# Substitutions in a minibinder against TsaB

The target was TsaB from Deinococcales, the dimerization subunit (type 1) of the tRNA (adenosine(37)-N6)-threonylcarbamoyltransferase complex.

Target sequence: MLTLALDTATPDLSLALVTPQGTFSYCERLERLHAQRIALETEQLFSHAGLPFRASRLVVGVGPGSYTGVRVAASYALGLARAWNAEVLGVSTLMAMAAAHEGRVGVTLDARRGNVYAGLYEVKEGQVVSTLIPDGKHPLVDFQAQVEAAGGTLLPNARVTGKMLALLADQHGVRDWKLHYL

Starting minibinder: MDDEAEKLLIELSGIMPRIIQYVEDEDPEGAREAFKEYREKLEKGDKDPDKSLRKKVKSTVEKLEEFLEALEER

Backbone model:
């Protein structure tokens, strides 16, 4: 089974192709070029892997994050799913940021004016085993205090990777997409 | 699987993100160009003799147009 994972909710364009033989990844800061680059970079990822341009499962980072950004990956994934007769699963962008680390991991994404989108997760061996603070918007100072009180670590500069989206899909993926971003 | 059907749907899927970005950025020239490309690909799909392809293209187009209409009403 081939899984294509995509996240455009952050300033990075984050892609991964997960195959039985390994994972092929792309993660680059593109600023405001996600929509113009996502199709090209996705096709190049498959070409680099030496695989036909097709996957049976798509996993999309649903944010929180850039309103327009989330829609870029979502619209592309929906179109590809129709072309490939593939399923599409949504995964929290914040959860995927945390899953690359171990322990009680707090992650943030800037929401301006001293606020962050944030979540606190317990991660063991690349799996999120519990959610200690669900995705939400907090003053940074308050969230930092909550992470410390819970014995966790607040990670600066955590990035979302497509690999982590794909790994979370089985336990945390959501099939119903009509959620908040429309 | 029909290679022509898949190829057309892949092309359509690559255009939609650009339309969304241009509309959200209030760039009408970019949106117009991307939408023109989108319509040209739709016309090719409607002419295909494969009944299954035409249905798949039609349902995909309907979903994407609903999404576009939601964006335009903002």
């Amino acid at each position: 089974m081939l899984t294509l994972a995509l996240d455009t909710a952050t300033p990075d364009l984050s892609l991964a192709l997960v195959t039985p033989q390994g994972t092929f990844s792309y993660c680059e800061r593109l600023e405001r070029l996600h929509a113009q680059r996502i199709a090209l970079e996705t096709e190049q990822l498959f070409s680099h892997a030496g695989l036909p341009f097709r996957a049976s499962r798509l996993v999309v980072g649903v944010g929180p994050g850039s309103y327009t950004g989330v829609r870029v990956a979502a619209s592309y994934a929906l179109g590809l799913a129709r072309a490939w007769n593939a399923e599409v699963l949504g995964v929290s962008t914040l959860m995927a940021m945390a899953a690359a680390h171990e322990g009680r991991v707090g992650v943030t994404l800037d929401a301006r004016r001293g606020n962050v989108y944030a979540g606190l997760y317990e991660v063991k061996e690349g799996q999120v085993v519990s959610t200690l603070i669900p995705d939400g918007k907090h003053p940074l100072v308050d969230f930092q205090a909550q992470v410390e009180a819970a014995g966790g670590t607040l990670l600066p500069n955590a990035r979302v990777t497509g690999k982590m989206l794909a790994l979370l899909a089985d336990q945390h993926g959501v099939r119903d997409w009509k959620l908040h971003y429309l | 699987m029909d290679d022509e059907a898949e190829k057309l749907l892949i092309e359509l899927s690559g255009i939609m993100p650009r339309i969304i970005q241009y509309v959200e950025d209030e760039d009408p020239e970019g949106a117009r160009e991307a939408f023109k490309e989108y319509r040209e690909k739709l016309e090719k799909g409607d002419k295909d003799p494969d009944k299954s392809l035409r249905k798949k293209v039609k349902s995909t187009v309907e979903k994407l147009e609903e999404f576009l209409e939601a964006l335009e009403e903002r």

All structures and effects described here were computed, and none was measured by experiment.

## Design 1

The binder's first helix received L9->I, R18->Y and Q21->M. L9 had rested against the target's R82 and A83, R18 against A35 and Q36, and Q21 against A35.

After these substitutions, predicted affinity fell below that of the starting template, which was retained. The binder could not be placed reliably, so the new contacts and the substitution responsible were unknown.

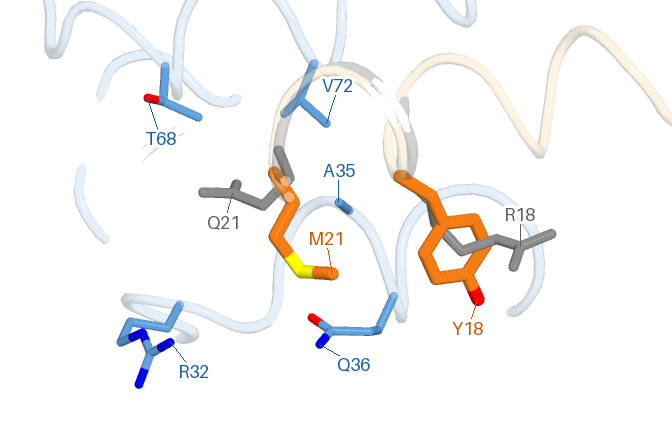
Q21->M and R18->Y near the target's R32, A35 and Q36, with old side chains gray, new ones orange and target residues blue. Here and below, any dashes link polar atoms that lie close in one sampled model; the text goes by what most predictions agree on, which may be fewer bonds.

## Design 2

S13->F and Q21->D changed helix 1, and F67->M changed helix 3. S13 had sat against the target's Y76, G79 and L80, Q21 had met A35, and F67 had grazed S75.

This set was predicted to underperform the template by far, and no dependable complex emerged. A phenyl ring may have been too large for the space serine had occupied.

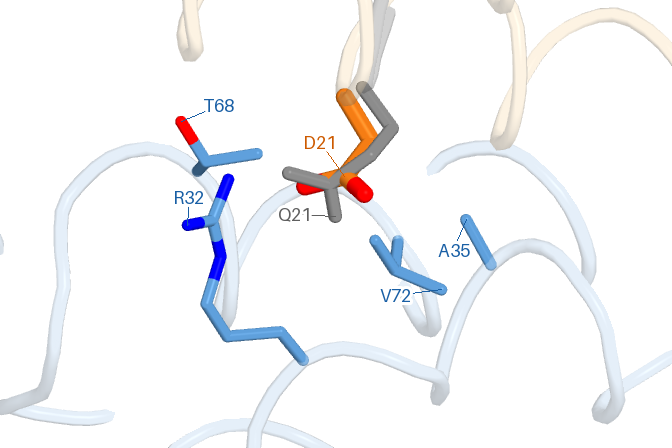
Q21->D with the target's R32, A35, T68 and V72.

## Design 3

K63->E reversed the charge of a helix 3 residue that had made no lasting contact with the target.

Once it was introduced, the modelled interaction strengthened, and this design became the template. E63 formed a salt bridge with the target's R82. Elsewhere, binder R74 settled against Y67, while binder E24 lost its bridge to R71. Replacing a positive charge near an arginine with a negative one probably explained the gain.

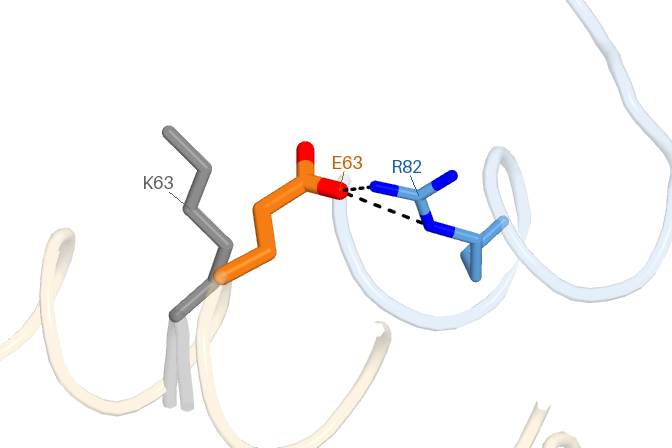
K63->E beside the target's R82.

## Design 4

The substitutions were I10->S, Q21->M and R74->M. I10 had lain against the target's F53 and L80, and Q21 against A35. R74, at the binder's end, had touched Y67 and Y181, close to the like charge of R71.

Predicted affinity showed a large loss relative to the template, and the binding mode was unresolved. Serine would poorly replace isoleucine on a hydrophobic patch, although its effect was not isolated.

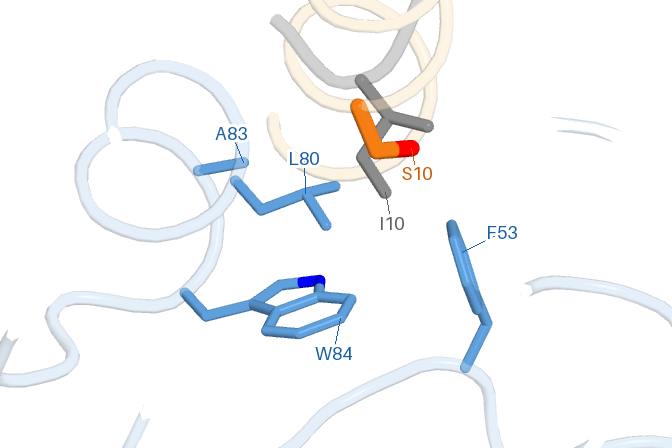
I10->S among the target's F53, L80, A83 and W84.

## Design 5

Helix 1 received E6->A, S13->A and G14->M. E6 had paired with the target's R54 and leaned on A83 and W84. S13 had met Y76 and G79, and G14 had brushed A39 and Y76.

In the prediction, this set underperformed the template. A6 only skimmed A83, A13 touched Y76, G79 and L80, and M14 made just faint contacts. Binder I10 also traded L80 for A83. Losing the salt bridge to R54 was a plausible cost.

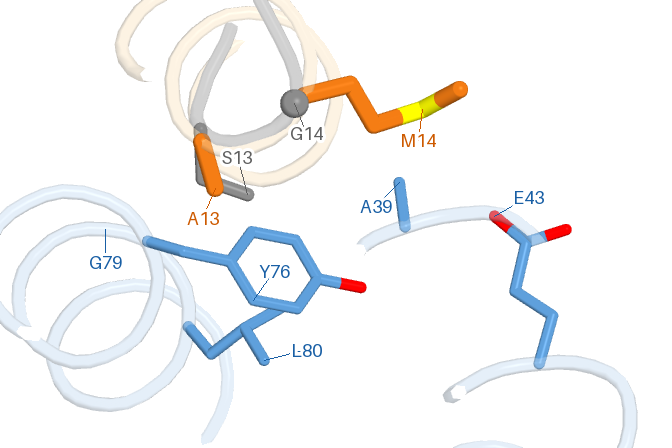
S13->A and G14->M near the target's A39, E43, Y76, G79 and L80.

## Design 6

M1->R, E6->K and E63->V were combined. M1, at the binder's N terminus, had no steady partner, whereas E6 and E63 had bridged to the target's R54 and R82.

With these in place, the predicted interaction weakened greatly, and no trustworthy pose was found. Both bridging carboxylates were gone, and K6 would probably have been repelled by R54.

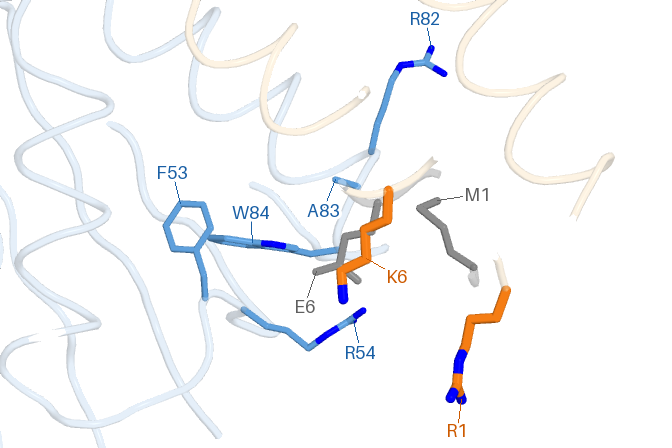
E6->K and M1->R near the target's R54, R82, A83 and W84.

## Design 7

This design carried M16->Y, E24->D and R74->H. In helix 1, M16 had grazed the target's S75 and E24 had hydrogen-bonded to T68. R74 had touched Y67 and Y181, near R71.

The binder gained predicted affinity over the template and replaced it. Y16 still only grazed S75. D24 kept the T68 bond and added a salt bridge with R71, H74 lay against K178, and binder L71 reached L179. Better charge matching around the target's R71 may have helped, since histidine is mostly neutral.

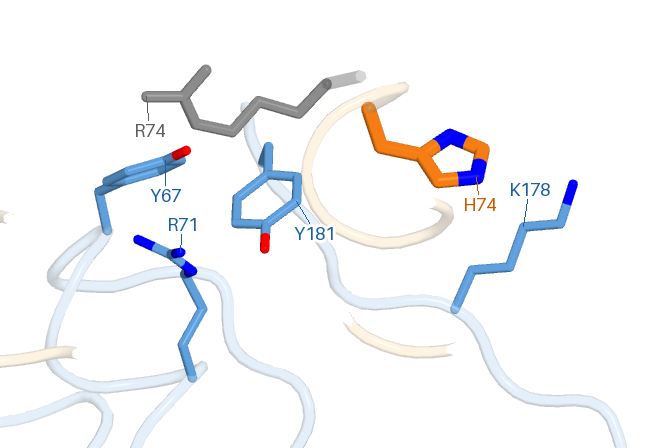
R74->H with the target's Y67, R71, K178 and Y181.

## Design 8

The set was E6->K, I10->G and L71->Y. E6 had bridged to the target's R54, I10 had covered F53 and L80, and L71, late in helix 3, had met R71 and L179.

It ranked far below the template in the prediction, with no reliable placement. Lysine again faced an arginine, and glycine removed a hydrophobic side chain while probably loosening the helix. Tyrosine's share could not be separated.

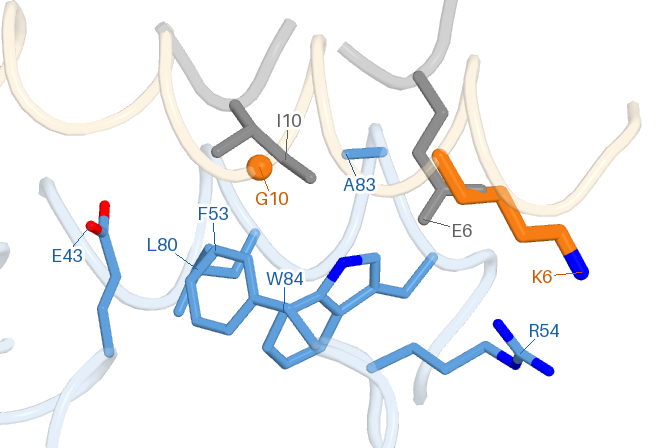
E6->K and I10->G near the target's F53, R54, L80 and W84.

## Design 9

L9->E, I10->T and P17->K all fell in helix 1. L9 had contacted the target's A83, I10 had contacted F53 and L80, and P17 had nestled against V72 and Y76.

Once they were introduced, the computed interaction weakened sharply, and the pose was uncertain. Each put a polar or charged group on a largely nonpolar surface, where shedding water would probably have gone uncompensated.

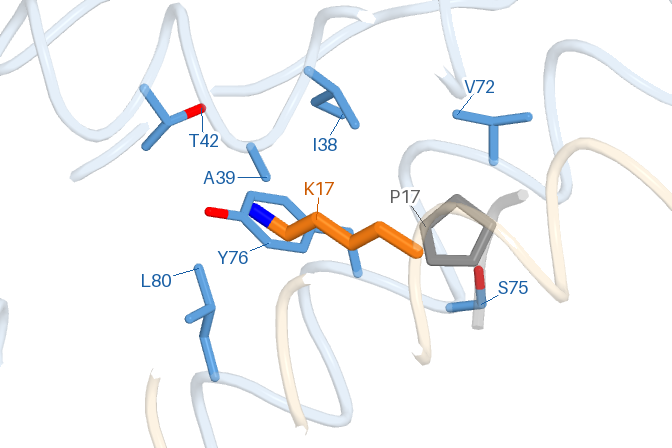
P17->K, laid onto the earlier design's pose, near the target's V72, S75 and Y76.

## Design 10

Y16->A alone removed a helix 1 ring that had only brushed the target's S75.

Predicted affinity dropped relative to the template, so tyrosine stayed. A16 brushed S75 much as before, and the contacts did not explain the loss.

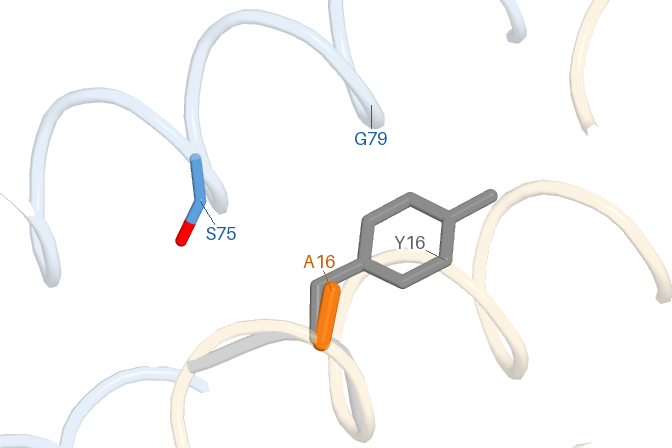
Y16->A beside the target's S75 and G79.

## Design 11

S13->G, P17->A and I20->V each trimmed helix 1. S13 had touched the target's Y76 and G79 and hydrogen-bonded to the backbone of G79 and L80. P17 had met V72 and Y76, and I20 had met R71.

This set was predicted to outperform the template and was carried forward. G13 made only light contacts, A17 kept V72, and V20 kept R71. Binder I10 gained A83, E63 gained L78, and D24 switched its salt bridge from R71 to R32, while E6 lost W84 and L71 lost L179. Smaller side chains may have let the helix seat better, and removing proline may have regularized it.

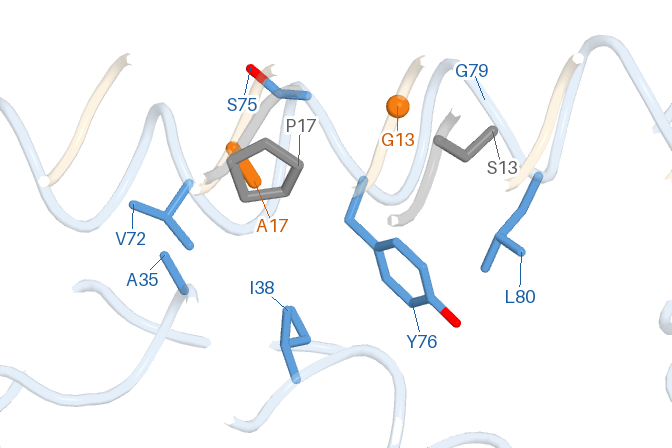
P17->A and S13->G against the target's V72, S75, Y76, G79 and L80.

## Design 12

E6->L, D25->E and E63->R altered acidic binder residues. E6 had paired with the target's R54, D25 with R32, and E63 with R82 and K178.

Their introduction weakened the modelled interaction severely and left no credible complex. Leucine could not pair with R54, and R63 would have faced positive charges, which probably outweighed the conservative change at position 25.

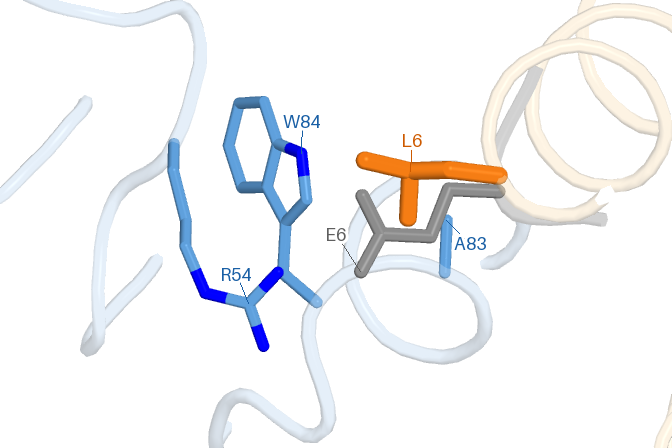
E6->L near the target's R54, A83 and W84.

## Design 13

Y16->A was combined with A70->E and L71->V in helix 3. Y16 had grazed the target's S75, A70 had made a backbone hydrogen bond with Y67, and L71 had rested on Y67 and T68.

The binder showed a predicted gain in affinity and became the template. E70 formed a salt bridge with the target's R71, A16 still grazed S75, and V71 had no steady partner. Binder E66 also paired with K178, while F67 lost L182. Because Y16->A alone had been unfavorable in an earlier template, the helix 3 changes were the likelier source of the gain.

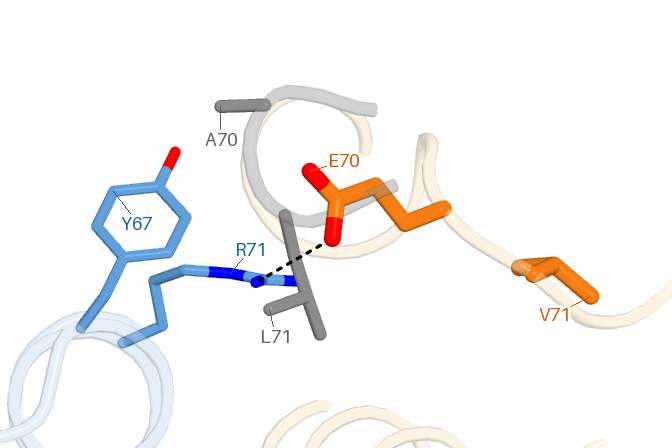
A70->E and L71->V near the target's Y67 and R71, with the old binder laid onto the new pose.

## Design 14

The substitutions were D25->W, T60->Y and F67->Q. D25 had bridged to the target's R32, and T60 had touched R82. F67 had fitted among R71, A74, S75, L78 and Y181.

This set was computed to underperform the template by a wide margin. W25 lay against R32 without a salt bridge, and Q67 reached only L78 and W177. Y60 hydrogen-bonded to the backbone of S75 and touched L78, G79 and R82, but binder L64 lost L78 and E66 lost K178. The tyrosine's contacts apparently could not offset the lost ring and ion pairs.

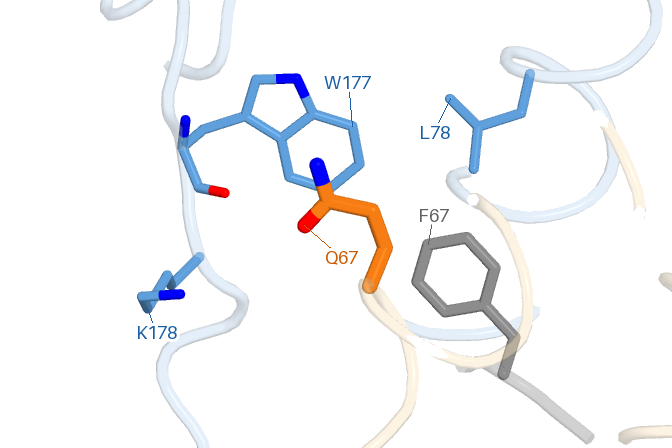
F67->Q near the target's L78, W177 and K178, with the old binder laid onto the new pose.

## Design 15

A17->Q and D25->E lengthened helix 1 side chains. A17 had touched the target's V72, and D25 had paired with R32.

With both introduced, the predicted interaction weakened greatly, and no pose could be trusted. Glutamine may have crowded V72, but glutamate at position 25 had also appeared in design 12 and could not be cleared.

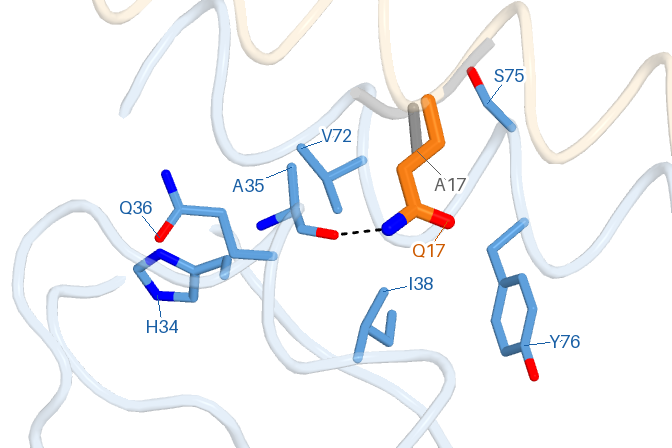
A17->Q among the target's A35, I38, V72, S75 and Y76.

## Design 16

G14->T, A17->W and Q21->Y enlarged successive turns of helix 1. G14 had skimmed the target's Y76, A17 had met V72, and Q21 had met A35.

The result was a large predicted loss in affinity against the template, without a well-defined complex. The added bulk probably kept this face of the helix from approaching the target.

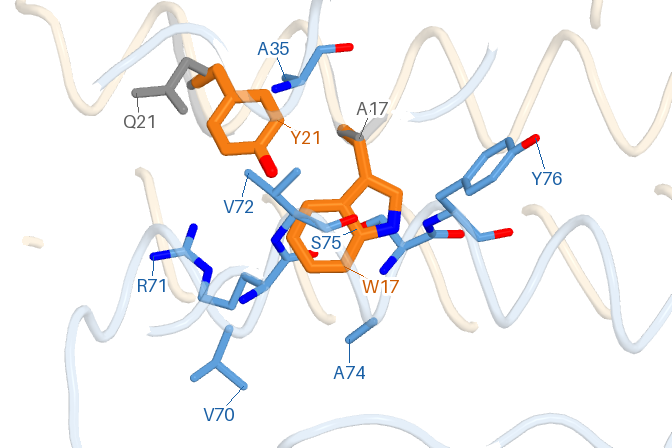
Q21->Y and A17->W, laid onto the earlier design's pose, near the target's A35, V72 and Y76.

## Design 17

This design combined V20->F, E66->D and F67->G. V20 had touched the target's T68 and R71, E66 had bridged to K178, and F67 had filled the space among R71, A74, S75, L78 and Y181.

Its predicted standing was far below the template's. F20 kept only R71, the shorter D66 had no steady partner, and G67 just grazed R71. As in design 14, removing the ring at position 67 was a likely cost, though again it was not isolated.

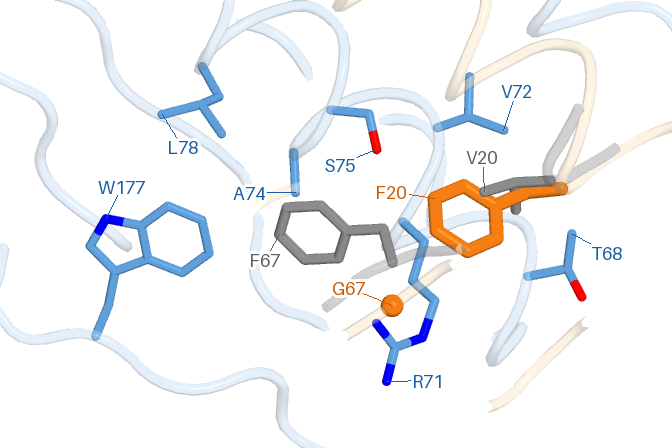
F67->G and V20->F with the target's R71, A74, S75 and L78.

## Design 18

E11->Q in helix 1 and F35->K in helix 2 changed binder residues that had no lasting contact with the target.

Once they were introduced, the modelled interaction strengthened, and both were kept. Neither new residue held a target contact. Binder E70 and V71 came to rest against the target's R71, while V20 lost R71, F67 lost its backbone bond to it, and E66 lost K178. These shifts did not clearly explain the gain, which may have been indirect.

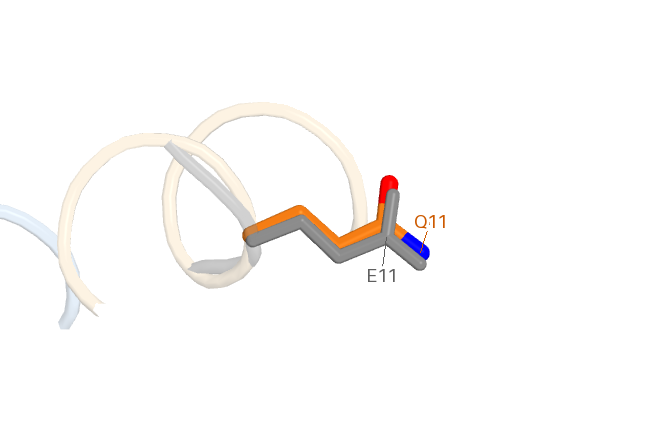
E11->Q, with no target residue close enough to be drawn.

## What the predictions favored

Design 18 was the best overall, with a confidently modelled interface and a predicted standing far above the start.

Final sequence: MDDEAEKLLIQLGGIAARIVQYVDDEDPEGAREAKKEYREKLEKGDKDPDKSLRKKVKSTVEELEEFLEEVEEH

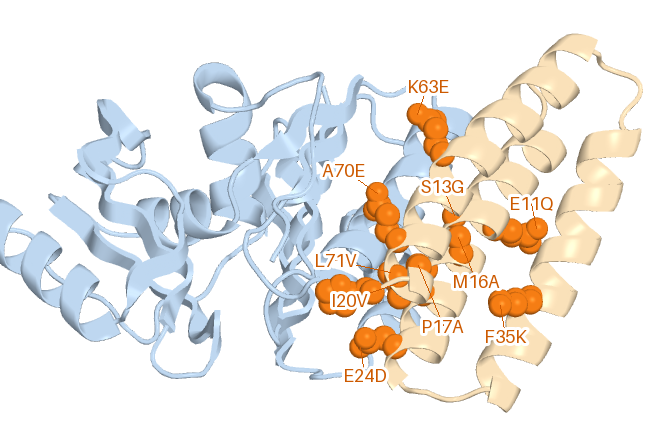
The final complex, with the target pale blue, the binder pale orange and side chains that differ from the start as orange spheres.

The predictions favored acidic binder residues facing the target's arginines: E6 with R54, D25 with R32, E63 with R82 and E70 with R71. Binder D24 added a hydrogen bond to T68. The evidence was clearest for E63, since the other positions were changed only in combination.

Nonpolar side chains carried much of the rest. Binder L9 lay against the target's R82 and A83, I10 against F53, L80 and A83, and L64 against S75 and L78. The aromatic F67 spanned R71, A74, S75, W177 and L179. Where helix 1 crossed the target's V72 to G79, small residues were favored, namely G13, G14 and A17.

The predictions argued against positive charge or loss of the acid at binder positions 6 and 63, small or polar replacements for I10 and F67, and long or bulky side chains at 13, 14 and 17. Every design that replaced Q21 also fared worse, although always alongside other substitutions.